Mutating a minibinder against a Flavobacterium DUF2807 domain-containing protein

Target, the DUF2807 domain-containing protein: MKNIHLAAILAVSSLAAAQQTKTFKTSGYDSVGVSGSYTVVFVHGSEGNITATGDQKDLDNLIVETEDGKLKIHPENRIKGGKRSVTVTVPVEAIEGVALSGSGSITSKDALKADEFNIALSGSGKIALNVNAKQLEAAMSGSGTIELSGNANKIESNLSGSGRIEAFDLKSATAEVNISGSGECELHCSEELTARISGSGRISYKGNPQKEDTKVVGSGRITKS

Starting binder: MSLLEKIIKAVKSNDYDKLEKILKKYLPKIDPEEIYYIQDKLLDKVDDDTVLDVRFLIEKIRR

Here is the predicted structure of the unmutated complex.
Amino acid sequence: MKNIHLAAILAVSSLAAAQQTKTFKTSGYDSVGVSGSYTVVFVHGSEGNITATGDQKDLDNLIVETEDGKLKIHPENRIKGGKRSVTVTVPVEAIEGVALSGSGSITSKDALKADEFNIALSGSGKIALNVNAKQLEAAMSGSGTIELSGNANKIESNLSGSGRIEAFDLKSATAEVNISGSGECELHCSEELTARISGSGRISYKGNPQKEDTKVVGSGRITKS
Amino acid sequence: MSLLEKIIKAVKSNDYDKLEKILKKYLPKIDPEEIYYIQDKLLDKVDDDTVLDVRFLIEKIRR
């Protein structure tokens, strides 16, 4: 056995470990929109110093900019069928919403606090956040996943398609859930639930709400866990 | 012409004032789930910057 195979393995491993870092300077933002296959991580910190790590060609294709207090993160050119290994670290102070379009992901190292907080997902990606809000809206279309933890006085969940909203760890008092399609929503509410399904979807809830107003049109189910 | 087709036409003609008028007229008349369905269908029709612009404009109008 010659050493050619081992040398090739080491060269590939060394190349795969190479990552570049790029910094973007922006103004402040009260909401963040992501489109594409990026991994976006929120951290607590002063807004406007955004870092991204990944292959140089992917960083060269990455646009990070603000417009009217909205931070936009998206590719300059969409590449079909490709995978991206770009992680974007976004410092936040007090954002009021996030939006993800496509197959990327949004997470936060810290809990987010707001009076009103809006979460929107279109496509096949994932949003996972810890949120403390008075009013929280989570909306999804497509096949992705929204995971929520924390607290809200009121949560509204709107789901169209086959995705999932997983919010058993988000304690709420009042919850409104609307599903059109075959998706699934899990939630926790302690006082009032309004739940509607049109189609084959499923709503599962905890918390023993004293008011329950549920309706299903189709073959879906609303189940107390 | 469907609401999705009206949105696409306004975006492709770069007429964001018309887009805002269309959205203000029609968003109150449809179920919330349909709003998000339309945004999902835009992913296949327009570029990423435009998808974000439409999403932010819808958020502004619903405020």
């Amino acid at each position: 056995m010659k050493n050619i195979h081992l040398a090739a393995i080491l060269a590939v491993s060394s190349l795969a470990a190479a990552q570049q870092t790029k910094t973007f300077k922006t103004s402040g933002y009260d909401s963040v929109g992501v489109s594409g296959s990026y991994t976006v991580v929120f951290v607590h910190g002063s807004e406007g110093n955004i870092t991204a790590t990944g292959d140089q060609k992917d960083l060269d294709n990455l646009i990070v900019e603000t417009e009217d207090g909205k931070l936009k993160i998206h590719p300059e050119n969409r590449i079909k069928g490709g995978k991206r290994s770009v992680t974007v670290t976004v410092p936040v102070e007090a954002i009021e919403g996030v939006a993800l379009s496509g197959s990327g992901s949004i997470t936060s190292k810290d809990a987010l606090k707001a009076d009103e907080f809006n979460i929107a997902l279109s496509g096949s990606g994932k949003i996972a956040l810890n949120v403390n809000a008075k009013q929280l809206e989570a909306a999804m279309s497509g096949s992705g996943t929204i995971e929520l933890s924390g607290n809200a006085n009121k949560i509204e969940s709107n789901l169209s398609g086959s995705g999932r909203i997983e919010a058993f760890d988000l304690k709420s008092a009042t919850a409104e859930v609307n599903i059109s399609g075959s998706g699934e929503c899990e939630l926790h509410c302690s006082e009032e639930l309004t739940a509607r399904i049109s189609g084959s979807g499923r709503i599962s809830y905890k918390g023993n709400p004293q008011k329950e107003d549920t309706k299903v049109v189709g073959s879906g189910r609303i189940t107390k866990s | 012409m469907s609401l999705l087709e009206k949105i696409i036409k306004a975006v492709k003609s770069n007429d964001y004032d018309k887009l805002e008028k269309i959205l203000k007229k029609y968003l109150p008349k449809i179920d919330p789930e349909e709003i998000y369905y339309i945004q999902d269908k835009l992913l296949d029709k327009v570029d990423d910057d435009t998808v974000l612009d439409v999403r932010f404009l819808i958020e502004k109008i619903r405020r």

All structures and binding outcomes here were predicted by computation, and none was measured.

1. The first mutant changed the binder's aspartate 40 to glutamate, leucine 43 to phenylalanine and phenylalanine 56 to tyrosine, and was predicted to bind far more weakly than its parent, the starting design. In the parent, Asp40 lay against target Ser141, Leu43 against target Ser101 and Ser122, and Phe56 against target Gly33, Lys70 and Lys72. All three replacements were larger, so crowding was possible, but the mutant could not be placed reliably enough to tell. The parent was kept.

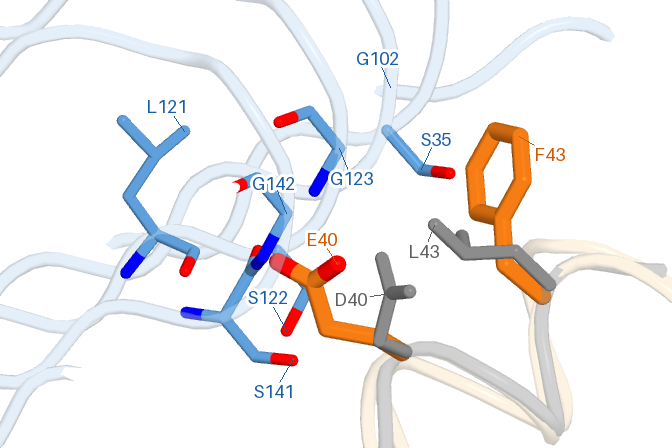
Leucine 43 to phenylalanine and aspartate 40 to glutamate, overlaid on the parent's pose near target Ser122 and Ser141, with old side chains gray, new ones orange and target residues blue. The close-ups each come from a single predicted structure, whose polar contacts are dashed; the text goes by what most predictions agree on, which may be fewer bonds.

2. Changing binder glutamate 33 to glutamine was predicted to stabilize the complex greatly. In helix 3, Glu33 had rested against target Asn178 and Ser180, whereas Gln33 hydrogen-bonded to Ser180. A neutral amide can both donate and accept hydrogen bonds, which probably suited this uncharged polar patch. Elsewhere, binder Tyr36 and Gln39 gained hydrogen bonds to target Asn158 and Ser122, while salt bridges to target Arg78 and Glu137 were lost. This mutant became the parent.

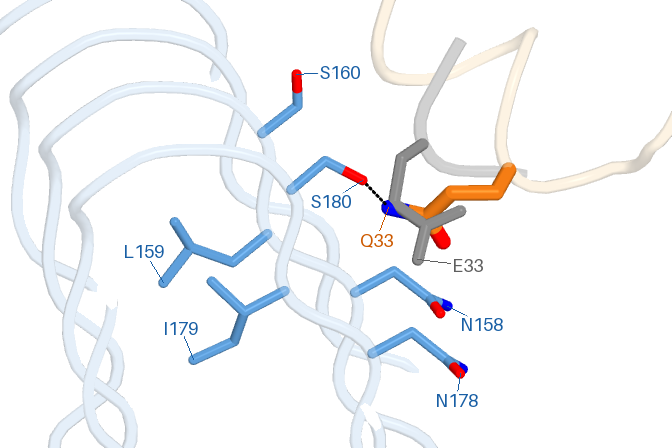
Glutamate 33 to glutamine, with target Asn158, Asn178 and Ser180.

3. With glutamate 59 changed to aspartate in helix 4, the design was expected to be a weaker binder. Glu59 had only grazed target Lys70, and Asp59 made no lasting contact. Since the charge was the same, the shorter reach toward that lysine may have been responsible. Glu59 stayed.

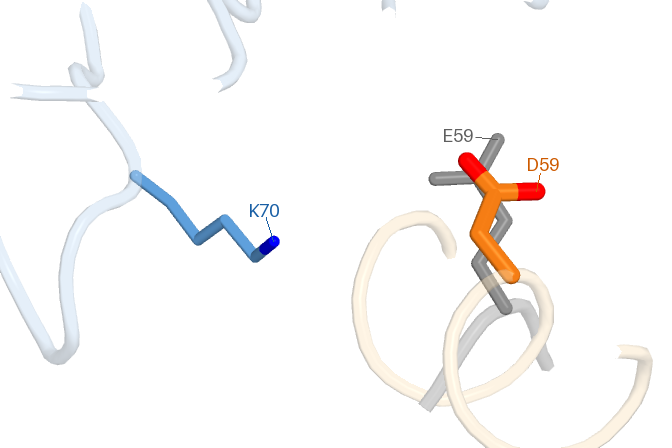
Glutamate 59 to aspartate, beside target Lys70.

4. Mutating aspartate 40 to glutamine, leucine 43 to histidine and aspartate 53 to tryptophan was predicted to destabilize the complex severely. The parent's Asp40 had hydrogen-bonded to the backbone of target Gly142, Leu43 had covered target Ser122 and Gly123, and Asp53 had formed a salt bridge with target Lys72. Tryptophan could not supply that charge pair, but with no dependable model of the bound mutant, the cause remained open. All three were dropped.

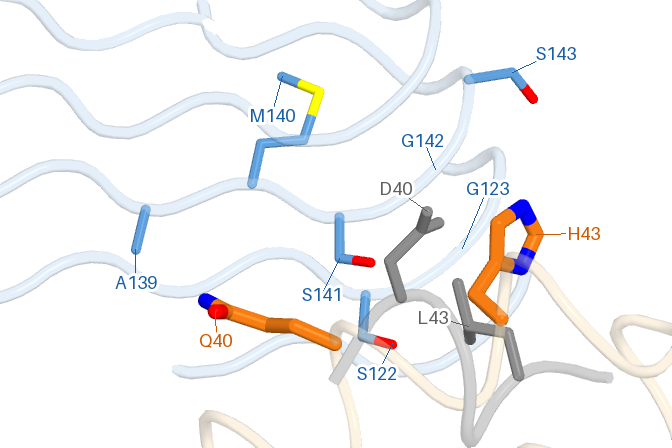
Aspartate 40 to glutamine and leucine 43 to histidine, near target Ser122, Gly123 and Gly142.

5. A mutant combining aspartate 47 to tryptophan, aspartate 49 to leucine and aspartate 53 to glutamine was expected to be a much weaker binder, and was discarded. These aspartates, in helix 4 and the loop before it, had faced a basic patch: Asp47 paired with target Arg78, and Asp49 and Asp53 with target Lys72. No trustworthy pose emerged, though removing so much complementary charge at once was a plausible explanation.

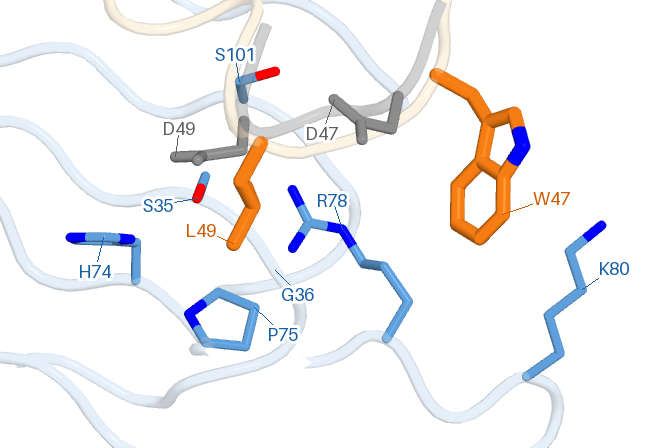
Aspartate 47 to tryptophan and aspartate 49 to leucine, overlaid on the parent's pose near target Ser35, His74 and Arg78.

6. Changing glutamine 33 to asparagine, leucine 43 to tyrosine and valine 51 to alanine gave a mutant predicted to bind far more weakly. Asparagine may have been too short for the hydrogen bond from Gln33 to target Ser180, and alanine too small to replace Val51 against target Ser101. Tyrosine added bulk where Leu43 had met target Ser122 and Gly123. The mutant's placement was uncertain and the effects could not be separated, so the parent stood without any one mutation taking the blame.

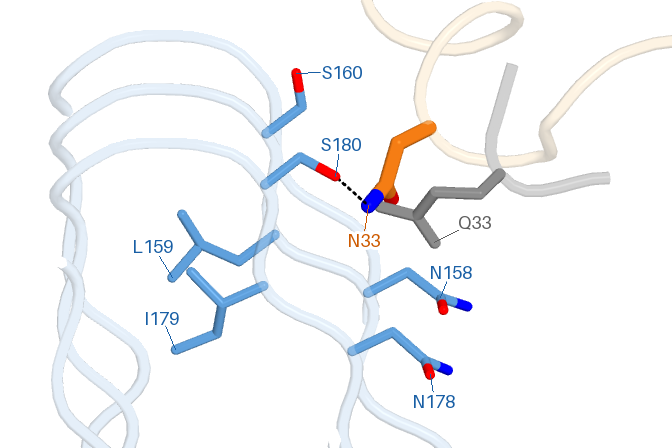
Glutamine 33 to asparagine, with target Ser160, Asn178 and Ser180.

7. On its own, glutamine 39 to arginine was predicted to destabilize the complex sharply. Binder Gln39, in helix 3, had hydrogen-bonded to target Ser122. A longer, charged side chain may have been hard to accommodate against that small neutral residue, although there was no reliable bound structure to confirm it. Gln39 was retained.

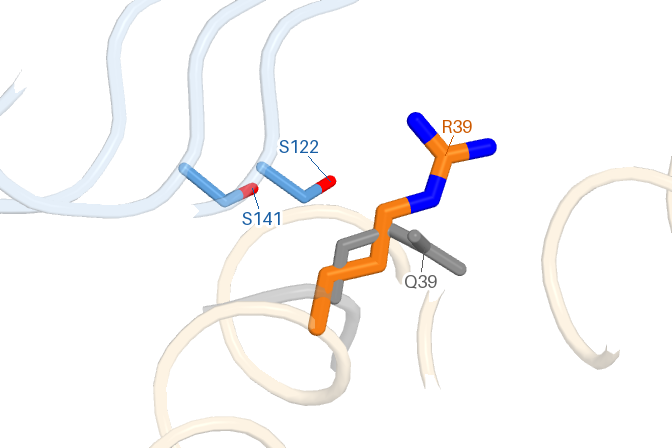
Glutamine 39 to arginine, near target Ser122 and Ser141.

8. The tyrosine 37 to glutamate mutant was predicted to bind more tightly. In helix 3, Tyr37 had merely brushed target Ser160, whereas Glu37 settled against target Ser180 and hydrogen-bonded to it. The salt bridge from binder Arg62 to target Glu137 also returned. Trading a little-used ring for a good acceptor beside a serine hydroxyl probably helped, and Glu37 was carried forward.

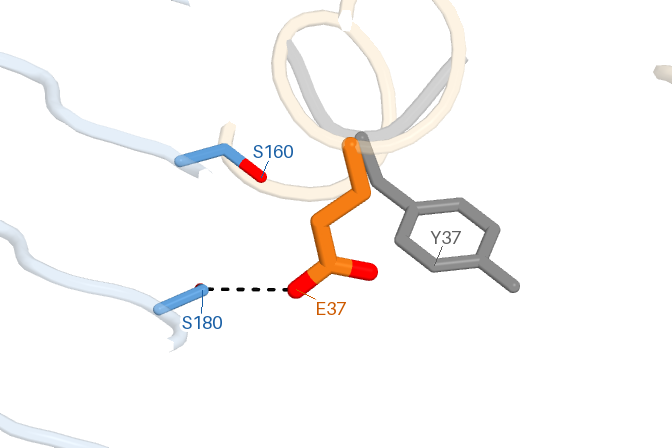
Tyrosine 37 to glutamate, with target Ser160 and Ser180.

9. Mutating proline 32 to valine was expected to yield a weaker binder. Neither residue touched the target steadily, yet the hydrogen bonds from binder Tyr36 to target Asn158 and binder Gln39 to target Ser122 disappeared. Proline often suits the beginning of a helix, so the effect may have come indirectly through the seating of helix 3. Pro32 remained.

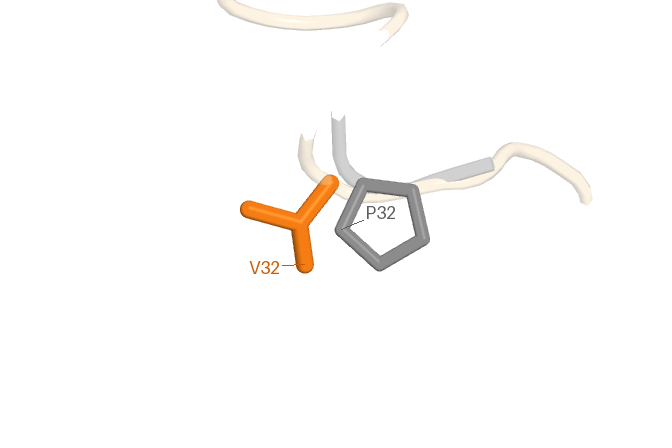
Proline 32 to valine, with no target residue close enough to be drawn.

10. Together, lysine 21 to arginine, tyrosine 36 to phenylalanine and aspartate 44 to proline were predicted to destabilize the complex greatly, and none was kept. Phe36 still lay against target Ala139 and Asn158 but lost the tyrosine's hydrogen bonds to target Glu137 and Asn158, and binder Gln39 lost its bond to target Ser122. Positions 21 and 44 had no steady target contact before or after. Even so, a proline within helix 3 could have distorted it, so the missing hydroxyl was not necessarily the cause.

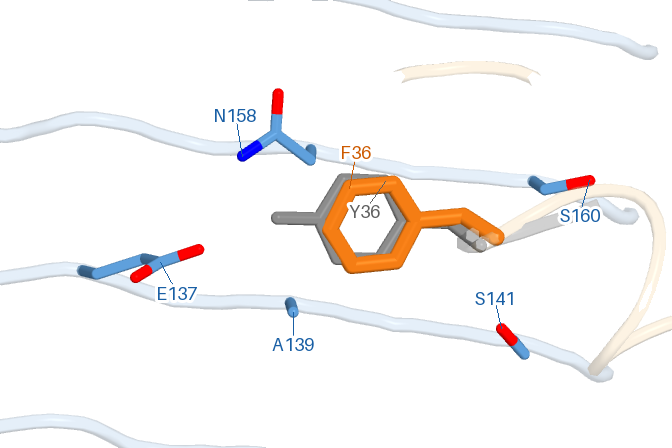
Tyrosine 36 to phenylalanine, near target Glu137, Ala139 and Asn158.

11. The next mutant changed aspartate 40 to tyrosine, aspartate 49 to threonine and arginine 55 to methionine, and was expected to be a stronger binder. Tyr40 gave up a hydrogen bond but spread over target Ser141, Gly142, Ser160 and Gly161, small residues that likely left room for a flat ring. Met55 touched target Ser122 as well as Ala120, which Arg55 had already reached. Thr49 kept the hydrogen bond to target Ser35 and lost the salt bridge to Lys72, while target Arg78 gained a hydrogen bond with binder Thr50 and a salt bridge with binder Asp53. All three mutations entered the parent, their separate contributions unknown.

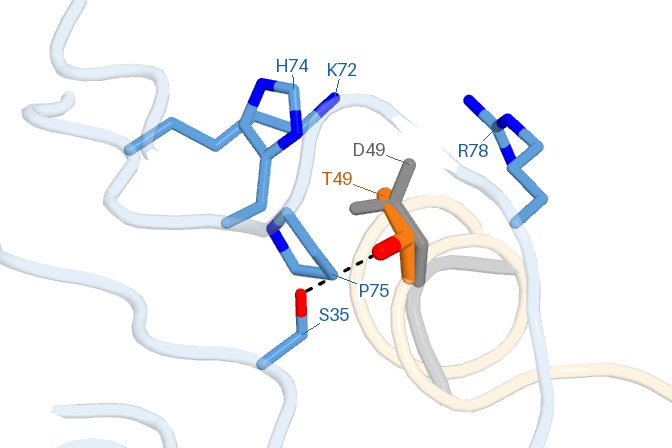
Aspartate 49 to threonine, with target Ser35, Lys72, His74 and Arg78.

12. With tyrosine 36 to valine, leucine 43 to tyrosine and phenylalanine 56 to leucine, the design was predicted to bind more tightly and became the parent. Val36 lost the hydrogen bond to target Glu137 but nestled among target Ala139, Ser141, Asn158, Leu159 and Ser160. Tyr43 extended its packing to target Gly102, and Leu56 lay along target Lys70 and Lys72, leaving Gly33. A target loop also engaged: its Lys80 hydrogen-bonded with the backbone of binder Tyr43 and Val46, and its Gly81 backbone with binder Asp48. Binder Gln33 lost its bond to target Ser180. Tyr43 had also appeared in mutant 6, a reminder that a combination's result need not apply to each member.

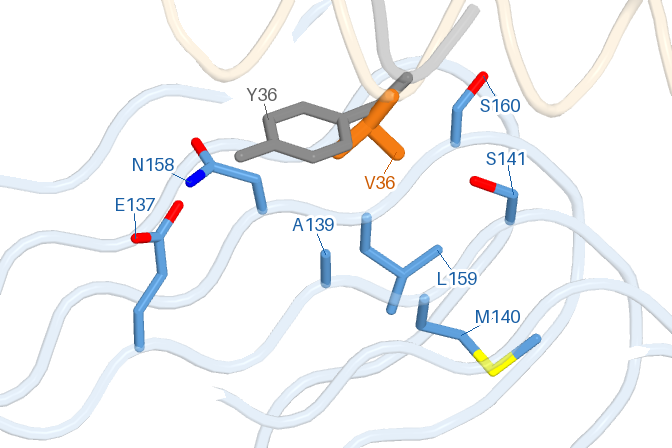
Tyrosine 36 to valine, among target Ala139, Ser141, Asn158 and Ser160.

13. Changing valine 36 to proline, aspartate 48 to valine and arginine 63 to phenylalanine was predicted to destabilize the complex severely. Binder Asp48 and Arg63 had formed salt bridges with target Lys80 and Glu96, which hydrophobic replacements could not preserve. Proline might also have disturbed helix 3 where Val36 met target Ser141. These remained guesses without a credible pose, and the parent was unchanged.

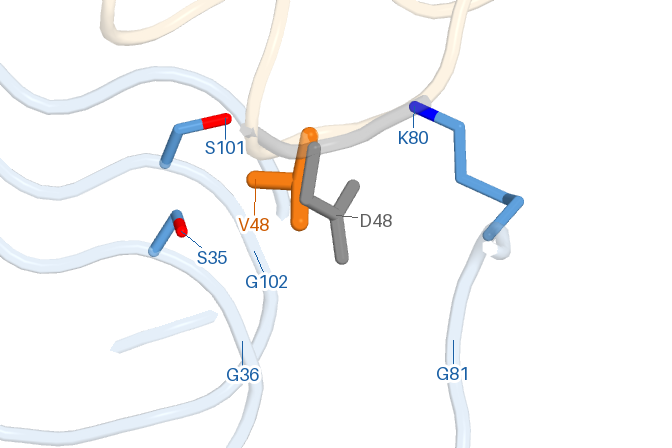
Aspartate 48 to valine, overlaid on the parent's pose near target Lys80, Gly81 and Ser101.

14. The proline 32 to alanine mutant was predicted to bind about as tightly as the parent. Pro32 by now rested on target Glu156, while Ala32 only skimmed target Glu137, Glu156 and Asn158. Proline thus appeared dispensable, and the earlier valine may have suffered from its branched shape, though in a different parent. Pro32 was kept.

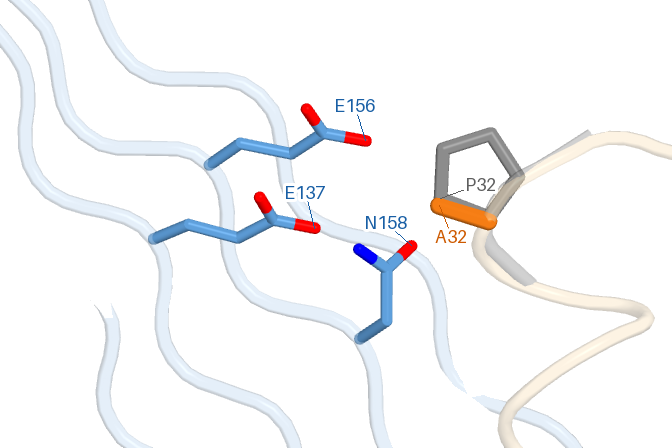
Proline 32 to alanine, near target Glu137, Glu156 and Asn158.

15. A mutant carrying glutamate 37 to lysine, leucine 52 to phenylalanine and arginine 62 to histidine was expected to be a far weaker binder, and was set aside. Glu37 had hydrogen-bonded to target Ser180, Leu52 had fitted against target Gly33, Val34, Ser35 and Ala99, and Arg62 had paired with target Glu137. Reversed charge, added bulk or a lost salt bridge could each have mattered, but the mutant's position was too uncertain to say.

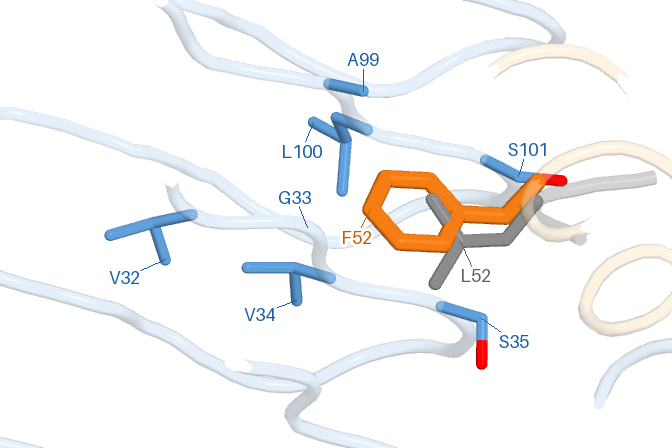
Leucine 52 to phenylalanine, overlaid on the parent's pose near target Gly33, Val34, Ser35 and Ala99.

The best design was mutant 12, which had a confidently modelled interface and was predicted to bind far more tightly than the start. It had acquired Gln33, Val36, Glu37, Tyr40, Tyr43, Thr49, Met55 and Leu56.

Final binder: MSLLEKIIKAVKSNDYDKLEKILKKYLPKIDPQEIVEIQYKLYDKVDDTTVLDVMLLIEKIRR

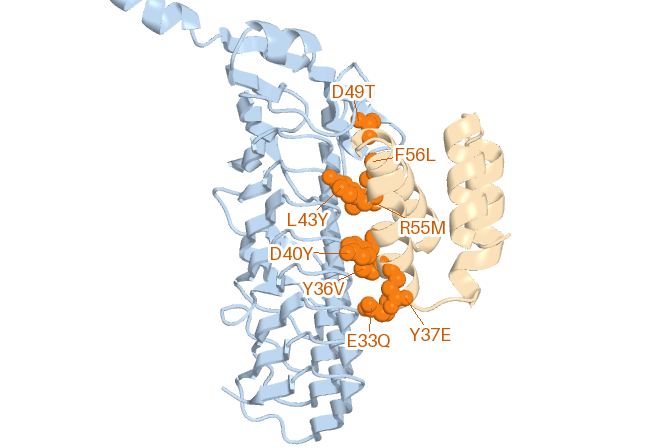
The final complex, with the target pale blue, the binder pale orange and side chains that differ from the start as orange spheres.

The predictions favored a binder that laid helices 3 and 4 across the target's serine-rich strands. The clearest evidence came from single mutations, which supported hydrogen-bonding side chains in helix 3: glutamine at 33 and 39, and glutamate at 37. Combined mutations supported covering the target's small residues with valine at 36, tyrosines at 40 and 43 and methionine at 55, along with threonine at 49 and leucine at 56, a turn from the retained Leu52.

Around that core, the favored design matched charges, with binder Asp48, Asp53 and Glu59 facing the target's Lys80, Arg78, Lys72 and Lys70, and binder Lys60, Arg62 and Arg63 facing its Asp68, Glu137 and Glu96. The predictions argued against arginine at 39, aspartate at 59 and valine at 32. Less certainly, because these came in combinations, they also disfavored prolines inside helix 3, extra bulk at 52 and hydrophobic replacements for the salt-bridging residues.